Biochemist: The surface this binder covers takes in a helix, several loops and neighbouring strands of a macroglobulin domain-containing protein from Bacteroidota. The binder is a helical minibinder.

Target sequence: MLAQNKKNKKESAVKEKSECEKNLEALTASMQKAESEKVDLIKNIDDIKLEKEELEKKLKALETLFVTNVRIENFKADKETKKAKDVTKTSVWFEFMDNPNAKPGAKIVHVQLLDSKGNLVGVPEKKGKPKKNGVEIEASVEQKIEYKKNNPKNLVAIKHDNKLTPGKYKVEIFVDGNFAGRSEFALE

Starting binder sequence: SSSSSSSSSSSSSSEEESDEEMREHFSYFSKEQLEQLLERVKNGNNEQDKELKFNLKEALLKK

Structure prediction before any mutation:
Amino acid sequence: MLAQNKKNKKESAVKEKSECEKNLEALTASMQKAESEKVDLIKNIDDIKLEKEELEKKLKALETLFVTNVRIENFKADKETKKAKDVTKTSVWFEFMDNPNAKPGAKIVHVQLLDSKGNLVGVPEKKGKPKKNGVEIEASVEQKIEYKKNNPKNLVAIKHDNKLTPGKYKVEIFVDGNFAGRSEFALE
Amino acid sequence: SSSSSSSSSSSSSSEEESDEEMREHFSYFSKEQLEQLLERVKNGNNEQDKELKFNLKEALLKK
């Protein structure tokens, strides 16, 4: 009888203390687990952002359109000329290289025409600027051109309000803001 | 190998950076696709087609 009563009181006290300690320990463990999970989630978000950036770079490289068969014609009133003072229009012909990973549809084409001193010919296009190696460049003209897998010949014309100077000219073509090709020509 | 280290100082290598873009672009193409593209530009005499031809041949060597 006496040993049983002492055992019952000891068990009751140990049980009450044990339940309180277990509840406190469980709450503390739950808080630590939640904090650890938060830290892990933040790290996973950062890792996913980096992977997303890598995949976006690969996708851009995969979808890029280069051009081929670039040809330049310079005109005065629809007659081709090589004399700088006579040129009123420069026609830039090109074809898209087939890229099965590029979507058909409207593409924004920019053409940059530079004179022999590296100065942009004409008034800089205001609507958008293509990038070359992450640096914005100025373009002479912006034009929407339909990209089709049948690969038709495409034309971008640059009208000249001022007389051109003799010398060597550089032409660069950009498609959806990415470099697509280059050409050169000389005027007398 | 006797390295021909790049020139001293200067970050003006825009043509070299264009070649890197073309090489990365063509790296995603199969050997058969690269051969078709090379056939299309093989007779081109303009500067752009010559650059394409060079980079297509480089990409094919790595296949």
């Amino acid at each position: 009888m006496l040993a049983q009563n002492k055992k019952n009181k000891k068990e009751s006290a140990v049980k009450e203390k044990s339940e309180c300690e277990k509840n406190l320990e469980a709450l503390t463990a739950s808080m630590q687990k939640a904090e650890s999970e938060k830290v892990d989630l933040i790290k996973n978000i950062d890792d996913i952002k980096l992977e997303k950036e890598e995949l976006e770079k690969k996708l851009k490289a995969l979808e890029t359109l280069f051009v081929t068969n670039v040809r330049i014609e310079n005109f005065k009133a629809d007659k081709e000329t090589k004399k700088a003072k006579d040129v009123t229009k420069t026609s830039v012909w090109f074809e898209f290289m087939d890229n099965p990973n590029a979507k058909p549809g409207a593409k924004i084409v920019h053409v940059q025409l530079l004179d022999s001193k590296g100065n942009l010919v004409g008034v800089p296009e205001k609507k958008g600027k293509p990038k070359k190696n992450g640096v914005e460049i100025e373009a002479s003209v912006e034009q929407k051109i339909e990209y089709k897998k049948n690969n038709p010949k495409n034309l971008v014309a640059i009208k000249h309000d001022n007389k051109l100077t003799p010398g060597k000219y550089k032409v660069e073509i950009f498609v959806d803001g990415n470099f697509a090709g280059r050409s050169e020509f000389a005027l007398e | 190998s006797s390295s021909s280290s790049s020139s001293s100082s200067s970050s003006s290598s825009s043509e070299e950076e264009s070649d890197e873009e073309m090489r990365e672009h063509f790296s995603y193409f199969s050997k058969e696709q690269l051969e078709q593209l090379l056939e299309r530009v093989k007779n081109g005499n303009n500067e752009q087609d010559k650059e394409l031809k060079f980079n297509l041949k480089e990409a094919l060597l790595k296949k």

How should I read the results?

Structural biologist: All structures and outcomes here are computed, and none is confirmed by experiment. Each trial mutates the parent, meaning the best binder so far, and is compared with it.

Biochemist: The binder's Ser18, in its first helix, packs against the target's Phe179 and hydrogen bonds to Arg182. Suppose someone swaps in S18E. Is that a predicted upgrade?

Structural biologist: Yes, an upgrade, and it becomes the parent. Glu18 keeps the Phe179 contact and forms salt bridges with the target's Lys132 and Arg182. In this parent, those probably outweigh having the target's acidic Glu172 nearby.

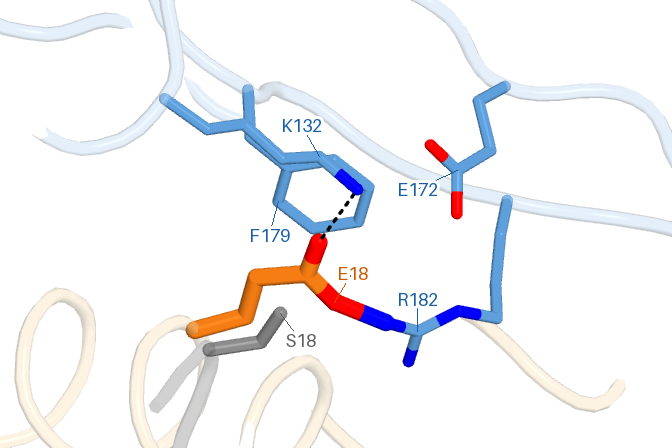
S18E beside Lys132, Glu172, Phe179 and Arg182, with the old side chain gray, the new one orange and target residues blue. Here and below, any dashes link polar atoms that lie close in one sampled model; some don't hold up in repeat predictions, and the text doesn't count them.

Biochemist: In the binder's third helix, Gln48 hydrogen bonds to the target backbone at Val67, Ala180 and Arg182, while Leu52 packs on Thr68 and Met97. Are Q48N and L52V likely to reinforce the interaction?

Structural biologist: No, they are predicted to undermine it. Val52 keeps the same partners, but Asn48 loses the Ala180 bond. Shorter reach may be the problem, though either mutation could contribute.

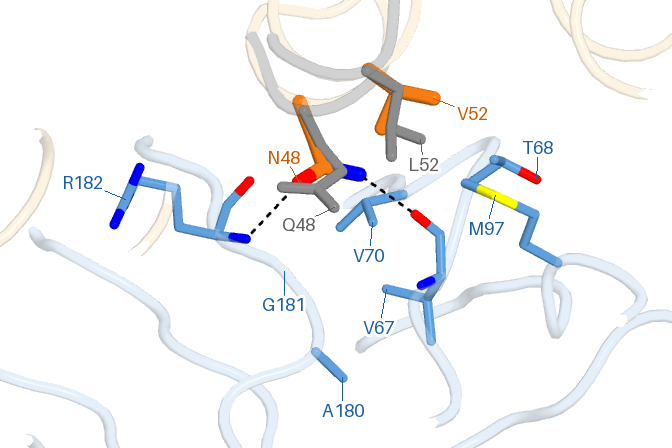
Q48N and L52V with the target's Val67, Thr68, Met97, Ala180 and Arg182.

Biochemist: Arg40, in the binder's second helix, pairs with the target's Glu95 and bonds to the Phe96 backbone. If I drop R40Q from the panel, do I miss a better binder?

Structural biologist: No, drop it; predicted binding declines. Gln40 bonds to the target backbone at Phe96 and Asp98 and touches Met97, but a neutral amide cannot replace the salt bridge, which probably explains the loss.

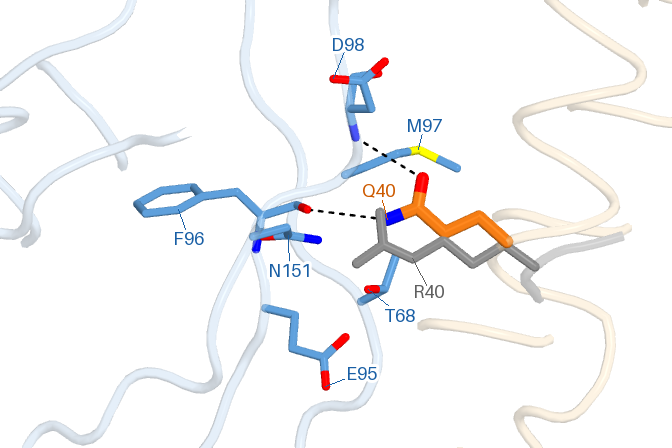
R40Q near the target's Glu95, Phe96, Met97 and Asp98.

Biochemist: Besides Glu18 with its salt bridges, the first helix has His25, bonded to the target's Ala61 backbone and against Phe66, and Tyr28, on Lys58, Ala61 and Leu62. Is E18L with H25M and Y28W an upgrade?

Structural biologist: No, a large predicted downgrade. No reliable binding arrangement emerges, so I cannot trace it to any one mutation.

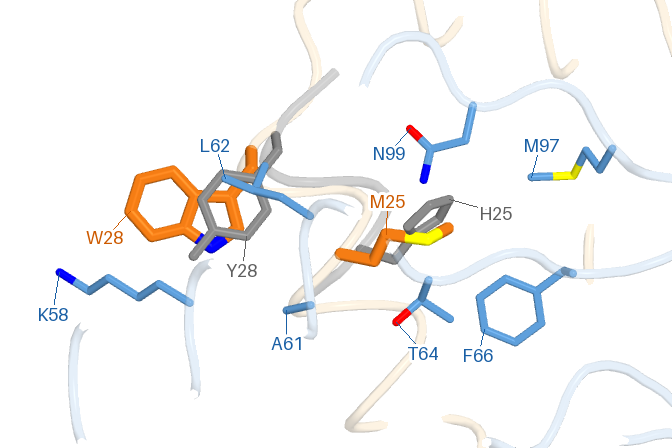
H25M and Y28W with the target's Lys58, Ala61, Leu62 and Phe66.

Biochemist: The binder's loop residue Phe29 rests on the target's Asn99 and Pro100, Leu37 meets Met97, and Val41 grazes Thr68 and Met97. With F29I, L37V and V41L, is predicted binding stronger or weaker?

Structural biologist: Much weaker. All three stay hydrophobic but change shape, which might disturb packing. The complex is too uncertain to tell.

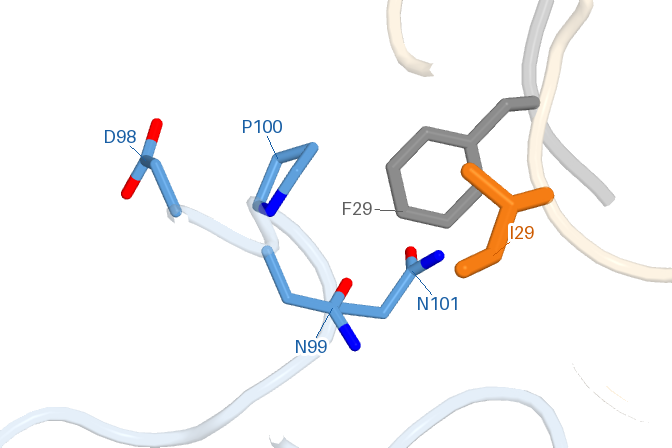
F29I beside the target's Asn99 and Pro100.

Biochemist: Suppose L52R alone replaces the binder's leucine against the target's Thr68 and Met97. Would that improve binding?

Structural biologist: No, it is a predicted downgrade. Arg52 packs on Phe66 and Met97 and bonds to the target backbone at Val67 and Ala180, while the binder's Gln48 loses its Val67 bond. Arginine may compete with its neighbour and bring charge into a site suited to leucine.

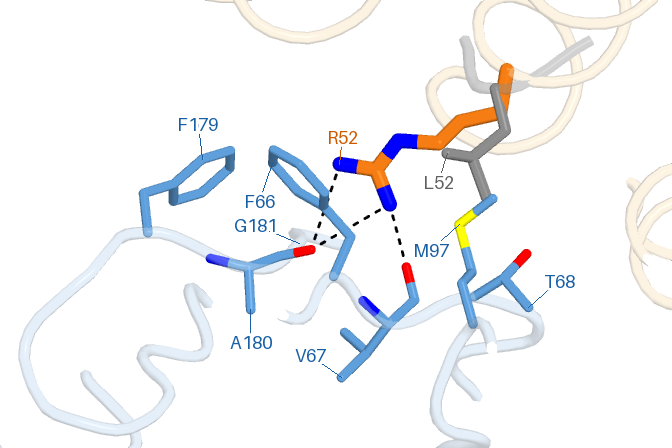
L52R among the target's Phe66, Val67, Met97 and Ala180.

Biochemist: Are E18K and V41I likely to reinforce the interaction? They replace the glutamate bridging the target's Lys132 and Arg182, and the valine skimming Thr68 and Met97.

Structural biologist: No, they are expected to undermine it badly. Lys18 pairs with the target's Glu172 but sits near the positive Arg182, and Ile41 packs on Thr68. The binder's Arg40 and Asp49 also lose hydrogen bonds, so I cannot simply blame the charge reversal.

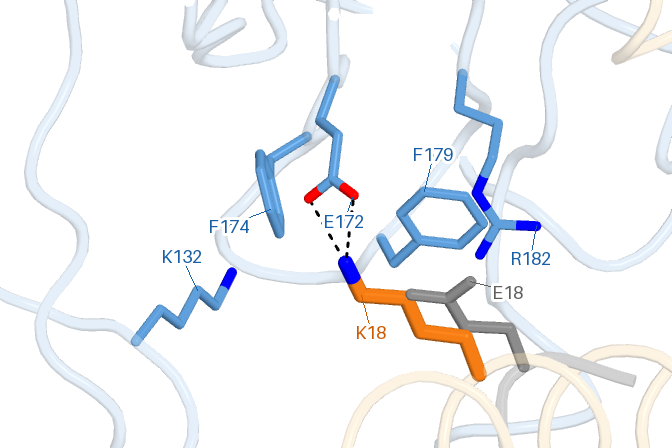
E18K with the target's Lys132, Glu172, Phe179 and Arg182.

Biochemist: Asn46, in a binder loop, only brushes the target's Asn69 and Val70. I'm tempted to drop N46H. Would I miss a better binder?

Structural biologist: No, predicted binding falls sharply. His46 still brushes Val70, and the contacts don't explain so large an effect.

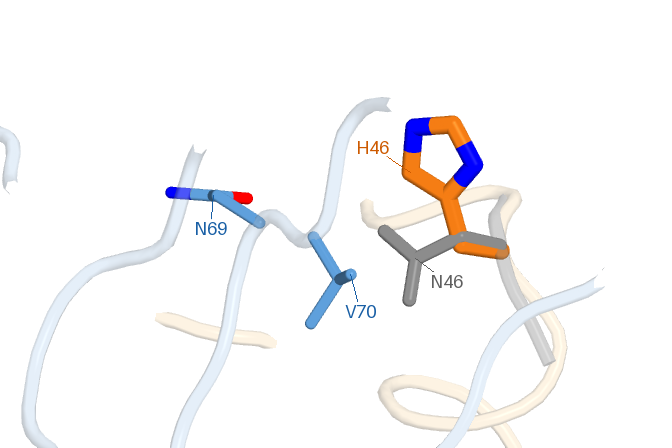
N46H beside the target's Asn69 and Val70.

Biochemist: The binder's Glu24 packs on the target's Ala61, His25 bonds to that residue's backbone, and Arg40 pairs with Glu95. Is E24D with H25Q and R40N an upgrade?

Structural biologist: No, a large predicted downgrade, with no dependable placement of the binder. Removing the arginine's charge may contribute, as with R40Q, but it isn't isolated here.

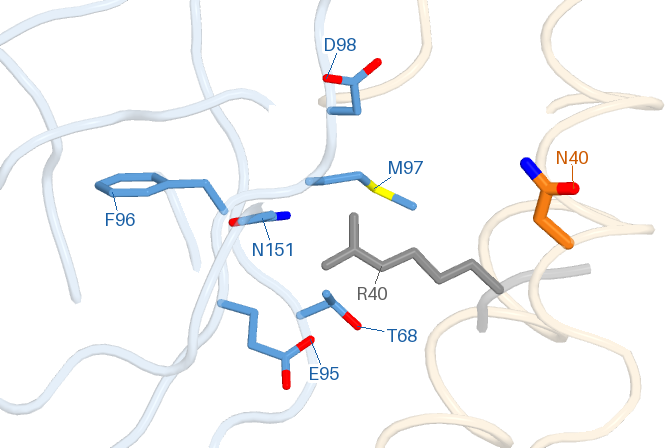
R40N, laid onto the parent's pose, near the target's Glu95 and Phe96.

Biochemist: Take E18D, F29Y and N55L. Glu18 bridges the target's Lys132 and Arg182, Phe29 lies on Asn99 and Pro100, and Asn55 has no lasting target contact. Stronger or weaker?

Structural biologist: Far weaker, by prediction. Asp18 keeps the salt bridges, Tyr29 hydrogen bonds to Asn99, and Leu55 stays clear of the target. The binder's Asp49 and Glu51 lose their links to Thr68 and Arg182, which may matter, but the responsible mutation is unclear.

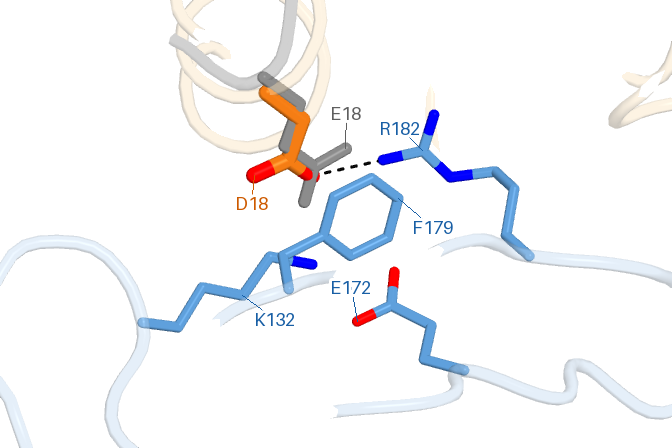
E18D with the target's Lys132, Glu172, Phe179 and Arg182.

Biochemist: Suppose E18F and Q48I replace that bridging glutamate and the glutamine bonded to the target backbone. An upgrade?

Structural biologist: No, a large predicted downgrade, and no trustworthy complex forms. Neither new side chain can make the old polar contacts, a plausible cause, though their effects are inseparable.

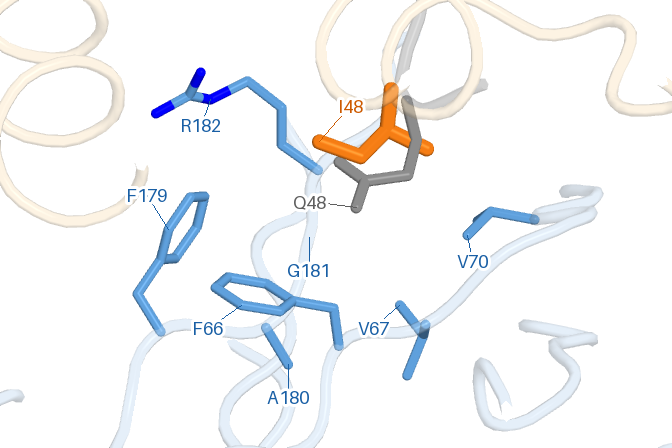
Q48I near the target's Val67, Val70, Ala180 and Arg182.

Biochemist: In the first helix, Glu21 pairs with the target's Lys60, and His25 bonds to the Ala61 backbone while touching Thr64, Phe66 and Asn99. Are E21Y and H25I likely to reinforce the interaction?

Structural biologist: Yes, the prediction has it reinforced, and both enter the parent. Tyr21 packs on the target's Phe66 and Phe179, and Ile25 on Ala61, Thr64 and Phe66. Covering this hydrophobic patch probably repays the lost polar contacts, with the credit belonging to the pair.

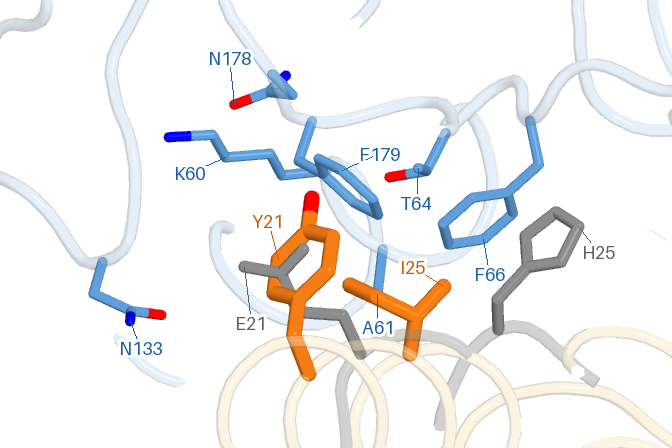
E21Y and H25I with the target's Lys60, Ala61, Thr64, Phe66 and Phe179.

Biochemist: The binder's Ser12 makes no regular target contact, and Phe29 now touches the target's Leu62 and Asn99. Would dropping S12D with F29L mean missing a better binder?

Structural biologist: No, drop it; predicted binding declines. Asp12 stays off the target and Leu29 keeps only Leu62. Contacts also shift along the first helix, leaving no clear cause.

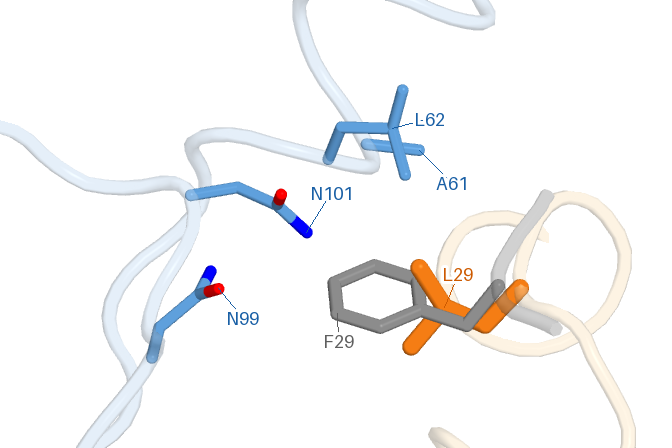
F29L beside the target's Leu62 and Asn99.

Biochemist: The binder's Tyr28 lies against the target's helix at Lys58, Ala61 and Leu62. Is Y28F an upgrade?

Structural biologist: No, more of a predicted sidegrade, so the parent stays. Phe28 packs on Lys57, Lys58 and Ala61, suggesting that the hydroxyl contributes little.

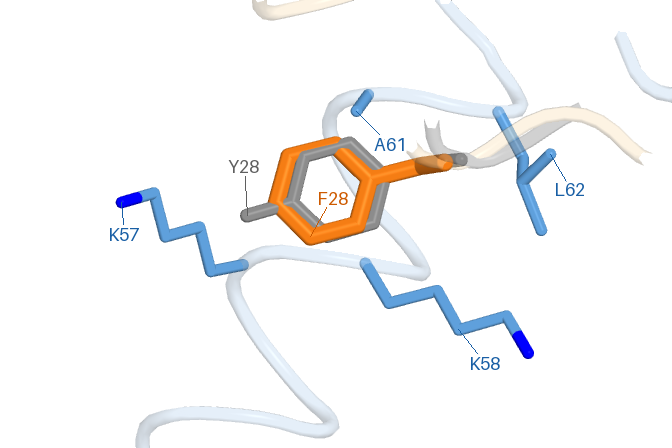
Y28F against the target's Lys57, Lys58, Ala61 and Leu62.

Biochemist: Consider S8N, E18D and F29V. Ser8 has no settled partner, Glu18 bridges the target's Lys132 and Arg182, and Phe29 touches Leu62 and Asn99. Stronger or weaker?

Structural biologist: Neither; predicted binding is about equal. Asn8 remains unengaged, Asp18 retains the salt bridges, and Val29 hardly reaches Leu62. This parent apparently tolerates a shorter acid at 18 and less packing at 29.

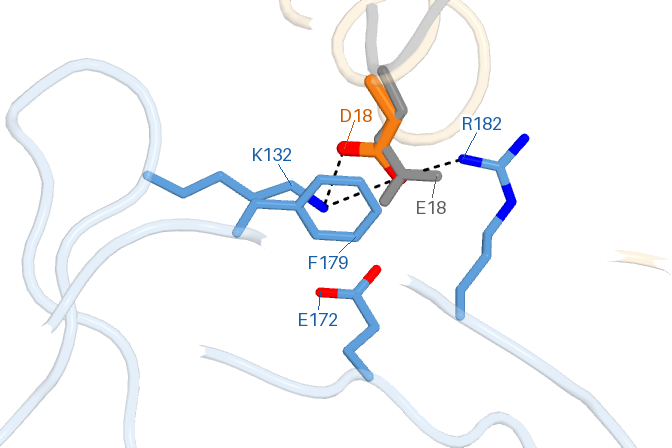
E18D among the target's Lys132, Glu172, Phe179 and Arg182.

Biochemist: The binder's Glu15 pairs with the target's Arg182 but lies near the acidic Glu184. Suppose someone swaps in E15P. An upgrade?

Structural biologist: No, a predicted wash, and it isn't kept. Pro15 only grazes Arg182. Losing attraction and repulsion together may roughly cancel.

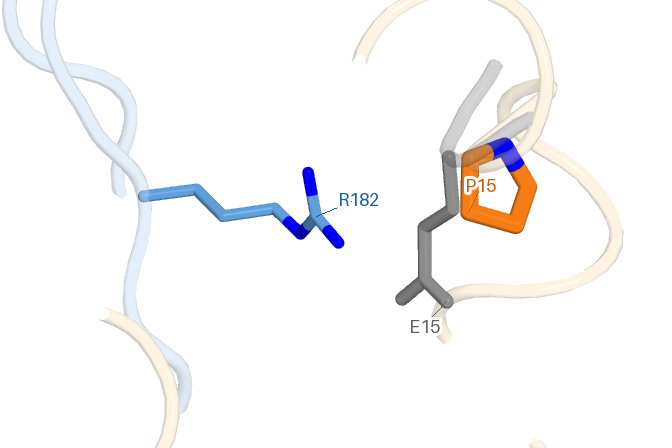
E15P beside the target's Arg182.

Biochemist: The binder's Ser4 has no steady partner, while in the second helix Gln33 hydrogen bonds to the target's Asn101 and Leu37 packs on Met97. Are S4D, Q33L and L37M likely to reinforce the interaction?

Structural biologist: Yes, they are predicted to, and all three join the parent. Asp4 stays clear, Leu33 skims the target loop from Asp98 to Asn101, and Met37 still packs on Met97. The binder's Asp49 and Leu52 regain a hydrogen bond and packing with Thr68. The helices may sit better, but no single mutation earns the credit.

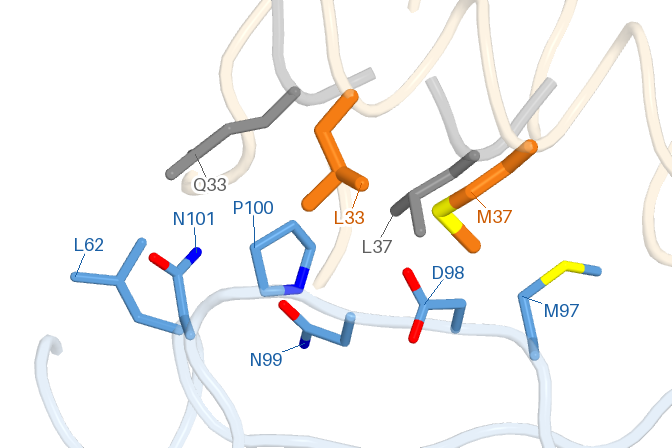
Q33L and L37M along the target's Met97 to Asn101.

Biochemist: Glu18 still bridges the target's Lys132 and Arg182, and the binder's Val41 now packs on Met97. Would dropping E18R with V41L mean missing a better binder?

Structural biologist: No, it is predicted to bind about the same, so the parent stays. Leu41 keeps Met97, and Arg18 packs on Phe179 and Arg182 despite the positive charges nearby. Packing may compensate, so an acid at 18 seems dispensable in this combination.

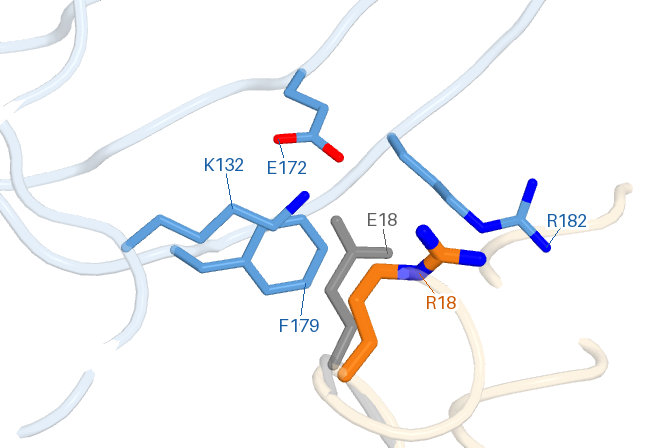
E18R with the target's Lys132, Glu172, Phe179 and Arg182.

Biochemist: Which design is best overall?

Structural biologist: The one carrying S4D, S18E, E21Y, H25I, Q33L and L37M. It has a confidently modelled interface and far better predicted binding than the starting binder.

Final binder sequence: SSSDSSSSSSSSSSEEEEDEYMREIFSYFSKELLEQMLERVKNGNNEQDKELKFNLKEALLKK

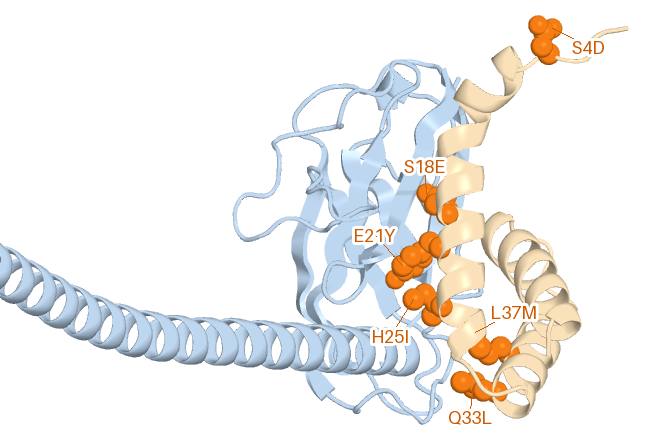
The whole final complex, with the target pale blue, the binder pale orange and side chains that differ from the start as orange spheres.

Biochemist: So what does this target want from a binder?

Structural biologist: The predictions favor hydrophobic cover for the target's Phe66 and Phe179, supplied by the binder's Tyr21, Met22, Ile25 and Phe26. Tyrosine or phenylalanine at 28 suits the target's helix, and nonpolar side chains at 37 and 41 suit its Met97.

Around that, they favor Arg40 facing the target's Glu95, Gln48 reaching its backbone, and Asp49 and Leu52 at its Thr68. Glutamate at 18 beats serine beside the target's Lys132 and Arg182, although aspartate and even arginine are tolerated in some combinations.

They disfavor glutamine at 40, histidine at 46 and arginine at 52. Shortening Gln48, making it hydrophobic, or putting leucine, phenylalanine or lysine at 18 also looks risky, though those changes appear only alongside other mutations.